Side-chain requirements of a minibinder against RcoM

The target is RcoM, a CO-responsive transcriptional regulator from Rhodospirillum rubrum. The binding site is a set of largely nonpolar strands, bordered by helices and loops that carry charged and polar groups.

Target sequence: MDDFAYNLRRAETGVLLLADDLTVTAVSPGALSLLGLDKPGALLGRPILDLHPPPLRPKVAVLLKTARGPSGPAATAVLSLRGGPVLIRASALTGQGETAFALVLTAVGESRETKEGPSARPAPPGYLRKVPLGLGETTEFVDTAGVIYLEADGHYSRVHTAFGHSFCPLALAELERRLDPDQFLRVHRSYIVALAHVRAFRKRESGGLLVMDTGAGDLVPIGRAQVTRLRGLLAI

Starting binder, 66 residues: GPPPYKYSMKGFSLKFLKRISLQTNKNLFRKLLPDEGEEYVEYQARQLYNSMQKYIKEEEEKQRRQ

Backbone model:
Amino acid sequence: MDDFAYNLRRAETGVLLLADDLTVTAVSPGALSLLGLDKPGALLGRPILDLHPPPLRPKVAVLLKTARGPSGPAATAVLSLRGGPVLIRASALTGQGETAFALVLTAVGESRETKEGPSARPAPPGYLRKVPLGLGETTEFVDTAGVIYLEADGHYSRVHTAFGHSFCPLALAELERRLDPDQFLRVHRSYIVALAHVRAFRKRESGGLLVMDTGAGDLVPIGRAQVTRLRGLLAI
Amino acid sequence: GPPPYKYSMKGFSLKFLKRISLQTNKNLFRKLLPDEGEEYVEYQARQLYNSMQKYIKEEEEKQRRQ
């Protein structure tokens, strides 16, 4: 077994175990790191709901209520923490009138090894590898390679793929910061496109239209300043 | 070396923990780590299972001395 490779993955994966009263009974080092905490004593014996800002508590409560339910996939949520978005999966073990909740935490879009050797701690989360989809009790996600373009939808976003579109709880401004700029470009206040999925560019006097690689050939406007950047990135 | 996992099983009865097998832990982590390979799933499952077993042994030793 390669303990070095497993220890690097373990440092990026957080594990929490909760008792039925939602108090924290086990903490991995990765969980401390992802939650921005220094010591396990900050968590052990404390209710998990007291560790989140009040606006996030209902989301965590719903996650745990869903995890308590009968068999099926793990309950999933994405929390926007100060260190970036964190994907949480939760499941429950039940027996003899007791329940344990197991939570696994991962940074959204980051799970690669660090580049720096002896001075390295686990690197901050890098660019997203997956985009969260949906609202409510279940969070799904799509690989960023499958994202054709993203569209503003009020305070949130709509993700367009080859199979249609879905709601994303992240705003375009956050997506712009977390998506790889070599692969994605914010071409308009309301649009981010995946460069690999731009089918065509139609020139206009002020900017242009991008034809996206959707079935219908969806049209996305691009401003004049962003056309210059697009030309450099796509050799047009 | 890397820091060990910190597991404390306070809050669970020994009866509950004794019924949680290694296979139960593997099934748990397959659900919680769907994007990981079986080797990593088993690694995480063994870490938690071993922590449970260590706690059980320590608590049984305390009870025999009381």

Initially, a short extended segment of the binder pairs with the backbone of target T25 and V27, while three helices cover the neighbouring surface. All structures and outcomes here are computed predictions, with no experimental affinity measurements behind them.

1. The first round introduces S13->V/L32->W. Binder S13 hydrogen-bonds to target E98, and binder L32, in helix 2, rests on target R89, A90, S91, A102 and V104. From what the model says, the pair likely diminishes binding greatly, and the starting design is kept. No reliable pose emerges. Valine lacks the hydroxyl and tryptophan may be too bulky, but their effects cannot be separated.

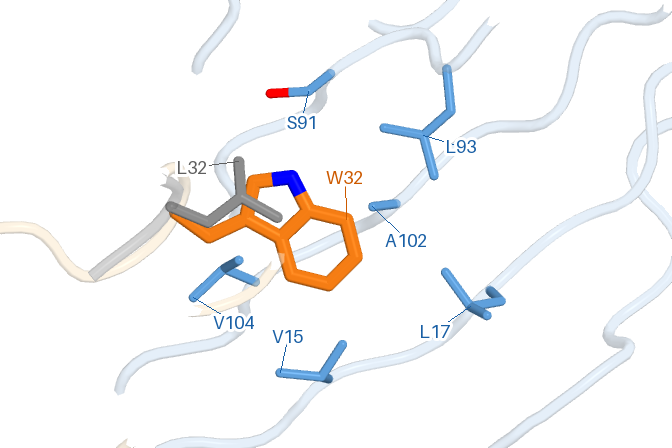
Binder L32->W, with the old side chain in gray, the new one in orange, and target V15, L17, S91, L93, A102 and V104 in blue. Each close-up shows one of several predicted models, with close polar atoms joined by dashes; the description keeps to bonds found in a majority of the models.

2. Q44->D alters a helix 3 glutamine that only grazes target R10, T13 and V15. Scoring the substitution suggests far poorer binding to the target, and it is dropped. The binder cannot be placed with confidence. Such light contacts do not explain the loss, although aspartate may destabilize the helix or bring charge too near a nonpolar surface.

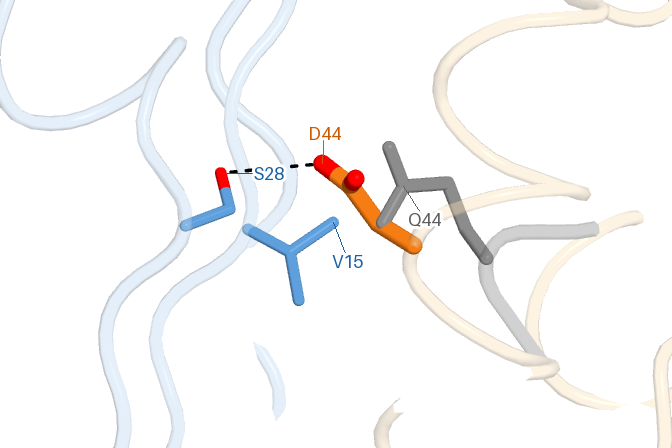
Binder Q44->D, shown with target V15 and S28.

3. L32->K replaces the binder leucine lying across target R89 to S91, A102 and V104. With lysine, the modelled complex seems much more loosely bound, so leucine stays. The pose is again uncertain. Burying a charge here is probably costly, and together with round 1 this suggests a patch suited to a medium-sized hydrophobic side chain.

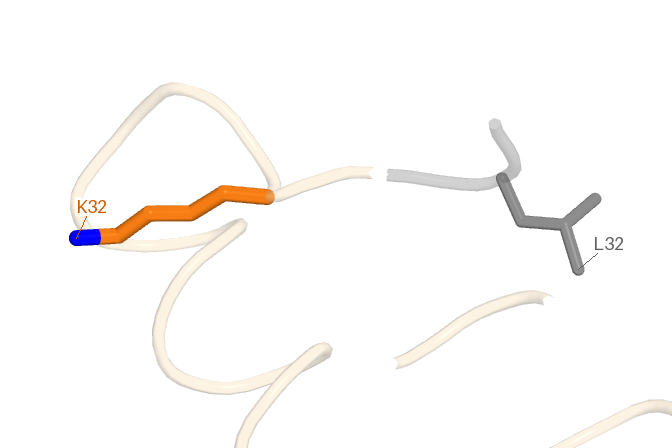
Binder L32->K, with the earlier binder superposed on the new pose.

4. Y40->E changes a helix 3 tyrosine that contacts target Y6 and R9 and hydrogen-bonds to T13 and the backbone of R9 and R10. According to the model, it likely has little effect on binding, and the starting design stands. The glutamate forms a salt bridge with target R10, which may compensate for the tyrosine's interactions at this basic rim.

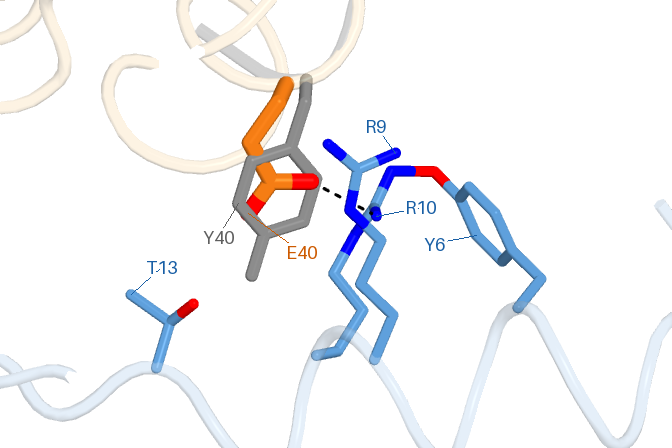
Binder Y40->E beside target Y6, R9, R10 and T13.

5. L48->V shortens a helix 3 side chain that sits against target L17. Scoring it suggests poorer predicted binding, and it is not retained. Valine only brushes target V15 and L17, and the pose shifts. Binder Y40 loses its hold on target R9 and R10, while the binder's N-terminus picks up target L8 and E12. Leucine's reach probably helps seat the helix on the nonpolar strand.

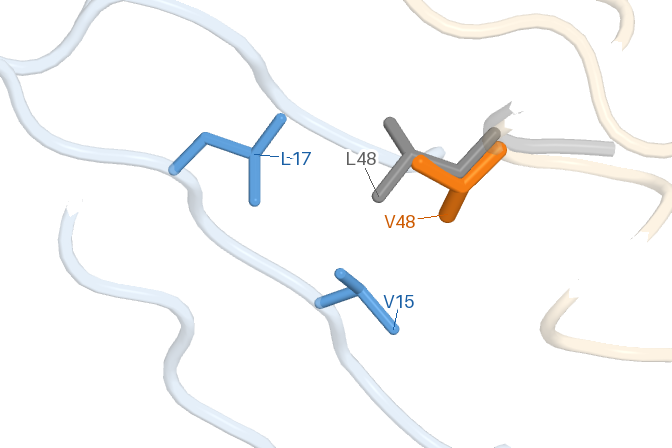
Binder L48->V with target V15 and L17.

6. Y5->N replaces a tyrosine in the N-terminal loop that leans on target S28. With this substitution, the modelled complex seems more tightly bound, and it becomes the best design so far. Asparagine makes no persistent target contact, but the strand pairing slides by two residues: binder K10 now pairs with target T25, and binder S8 with target V27. Binder K31 also reaches target A74, while helix 3 gives up some contacts with target R9 and R10. The benefit plausibly comes from the rearrangement that removing the ring allows.

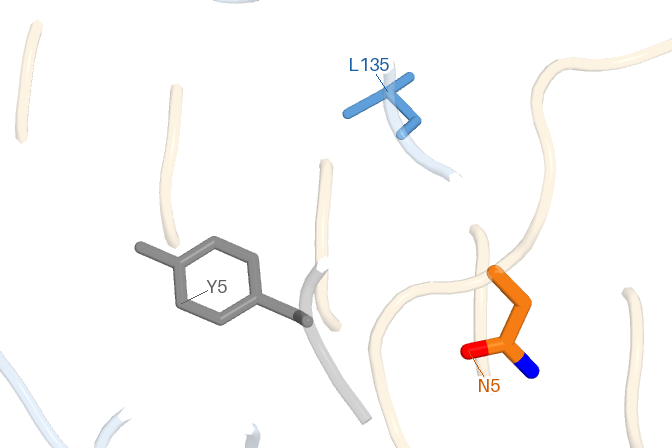
Binder Y5->N and target L135, with the earlier binder superposed on the new pose.

7. F16->T exchanges a helix 1 phenylalanine that covers target L93, G95, E98 and A100. From what the model says, binding is likely about the same, and phenylalanine is kept. In a shifted pose, threonine hydrogen-bonds to target E98, while binder S13 loses its bond to that residue. New contacts with target P29 and L44 may help offset the lost aromatic packing.

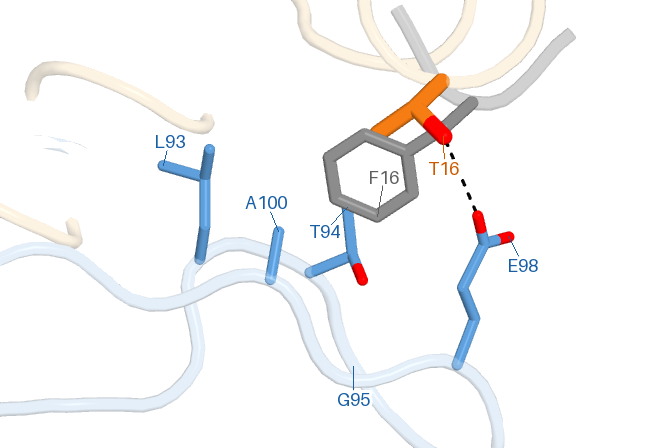
Binder F16->T among target L93, T94, G95, E98 and A100.

8. This round combines S8->E/R19->S. Binder S8, in the strand, pairs with target V27 and touches P40, while binder R19, in helix 1, lies against target Q96. Scoring the pair suggests better predicted binding, and both are carried forward. The new residues keep the same partners, but the pose adjusts, bringing binder F12, K15 and Y40 against target A26, Q96 and Y6, respectively. Lowering the binder's considerable positive charge may help, though neither substitution can be credited alone.

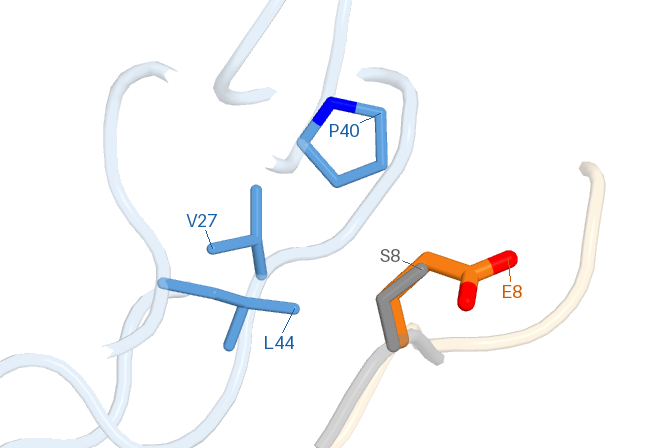
Binder S8->E alongside target V27, P40 and L44.

9. Y7->L acts on the loop residue just before the strand, which now contacts target V15 and S28. With leucine, the modelled complex seems more loosely bound, so tyrosine remains. Leucine keeps both partners and adds target V27. Elsewhere, binder P4 and N5 gain backbone hydrogen bonds to target R10, and binder Y40 loses contacts with target Y6 and R10. These exchanges give no clear explanation, but a flat ring may fit this surface better than a branched chain.

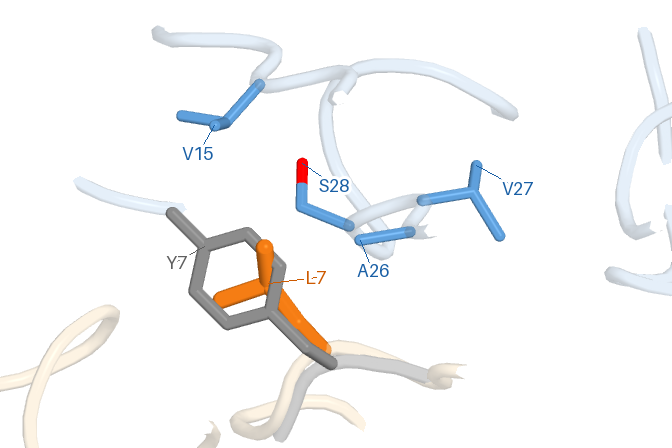
Binder Y7->L with target V15, A26, V27 and S28.

10. K31->Y replaces a helix 2 lysine that lies along target P73 and A74 and hydrogen-bonds to S91 and the G72 backbone. The model indicates that binding is likely unaffected, and lysine is retained. Tyrosine spreads further along the target loop, bonding to the backbone of G69, S71 and P73, while binder Y40 loses contacts with target R9 and R10. Either side chain apparently supplies the hydrogen-bond donor and nonpolar surface that this loop can use.

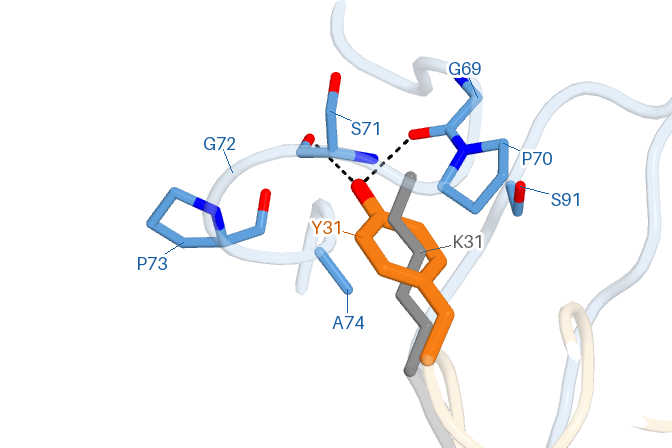
Binder K31->Y with target G69 through A74 and S91.

11. In N5->V/S19->Q, the original asparagine scarcely reaches target P29, and the serine touches target Q96. Scoring the combination suggests essentially unchanged predicted binding, so the best design so far stands. Valine settles against target P29 and glutamine spans target G95 and Q96, while binder Y40 loses contacts with target Y6, R9 and R10. The added packing may be too peripheral to matter, or gains and losses may cancel.

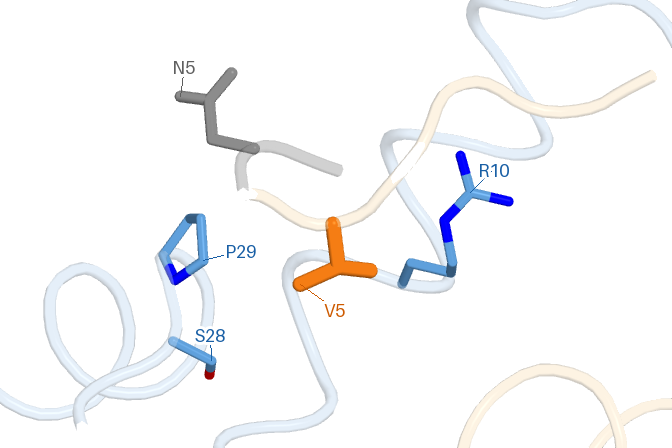
Binder N5->V near target R10, S28 and P29.

12. F12->A trims a loop phenylalanine that contacts target L17, T25 and A26. With alanine, the modelled complex seems slightly more tightly bound, making this the best design so far. Alanine retains only target T25, binder Y7 gains target V27, and binder Y40 loses contacts with target R9 and R10. The ring appears dispensable, and a small residue may let the adjoining strand settle more easily.

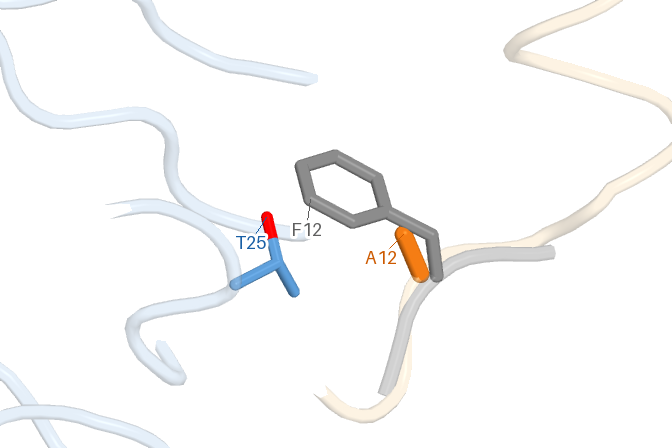
Binder F12->A and target T25, with the earlier binder superposed on the new pose.

13. S19->Y enlarges the helix 1 serine beside target Q96. From what the model says, it likely makes no appreciable difference to binding, and serine stays. Tyrosine contacts target G95 and Q96. As the pose shifts, the binder's N-terminal prolines reach target G136 and F167, and binder A12 leaves target T25. Together with round 11, this suggests that position 19 is exposed enough to accept neutral side chains of varied size.

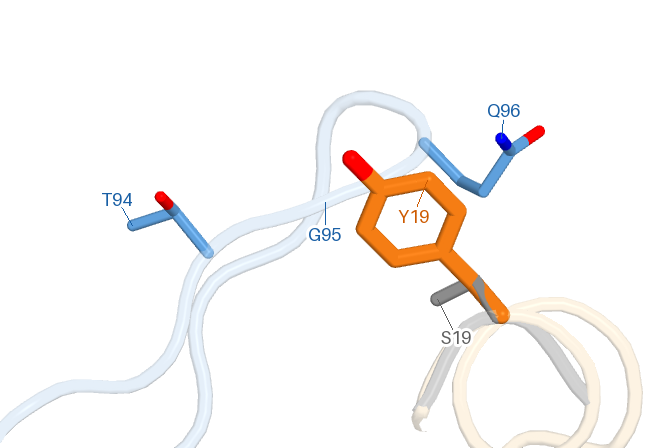
Binder S19->Y beside target T94, G95 and Q96.

14. E8->W replaces the strand glutamate that pairs with target V27 and touches P40. Scoring it suggests about the same predicted binding, and glutamate is kept. Tryptophan preserves those interactions, extends over target S28, P29 and L32, and hydrogen-bonds to target E137. The backbone pairing, shared by serine, glutamate and tryptophan, probably matters more than added surface, and a negative charge here does not seem essential.

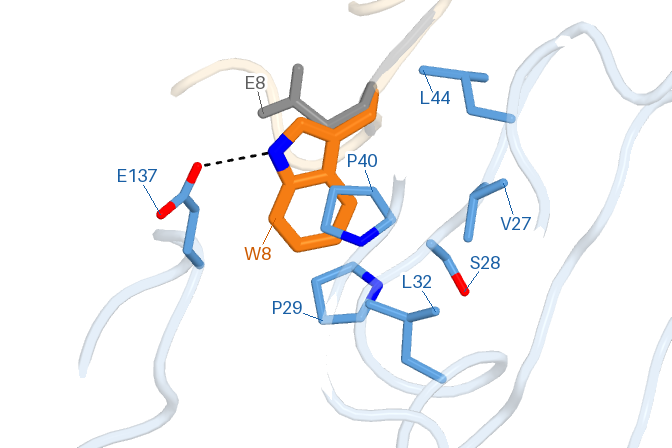
Binder E8->W with target V27, S28, P29, L32, P40, L44 and E137.

The best design overall comes from round 12 and carries Y5->N/S8->E/F12->A/R19->S. It is predicted to bind far better than the starting design, and its interface is modelled with confidence.

Final sequence: GPPPNKYEMKGASLKFLKSISLQTNKNLFRKLLPDEGEEYVEYQARQLYNSMQKYIKEEEEKQRRQ

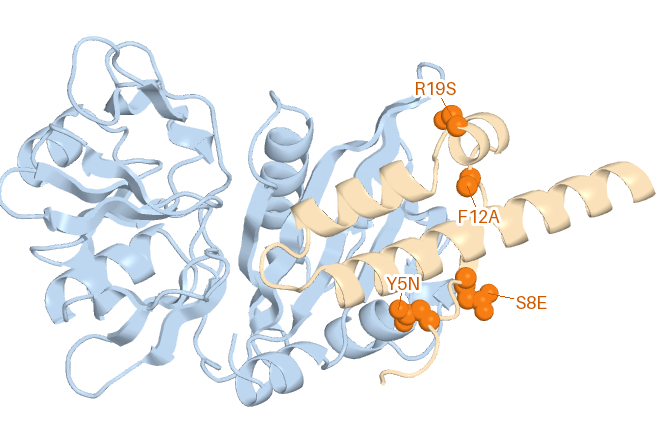
The whole final complex, with the target in pale blue, the binder in pale orange and the side chains that differ from the start as orange spheres.

The predictions favor a binder that joins backbone pairing to nonpolar coverage of the target's strands. Binder positions 8 and 10 pair with target V27 and T25, flanked by tyrosine at 7 and, by a slight margin, alanine at 12. Binder L28, F29, L32 and L33 provide hydrophobic cover for target V15, L93, A102 and V104. Position 5 favors something smaller than tyrosine, and neutral residues at 19 do well alongside glutamate at 8. In the starting pose, glutamine is preferred to aspartate at 44, and leucine to valine at 48.

The rim is more permissive: threonine at binder position 16, tyrosine at 31 and glutamate at 40 each find polar partners without changing predicted binding. The substitutions to avoid are lysine at 32, tryptophan at 32 combined with valine at 13, aspartate at 44, valine at 48 and leucine at 7. Enlarging side chains at 8, 19 or 31 merely to touch more of the target brings no predicted gain.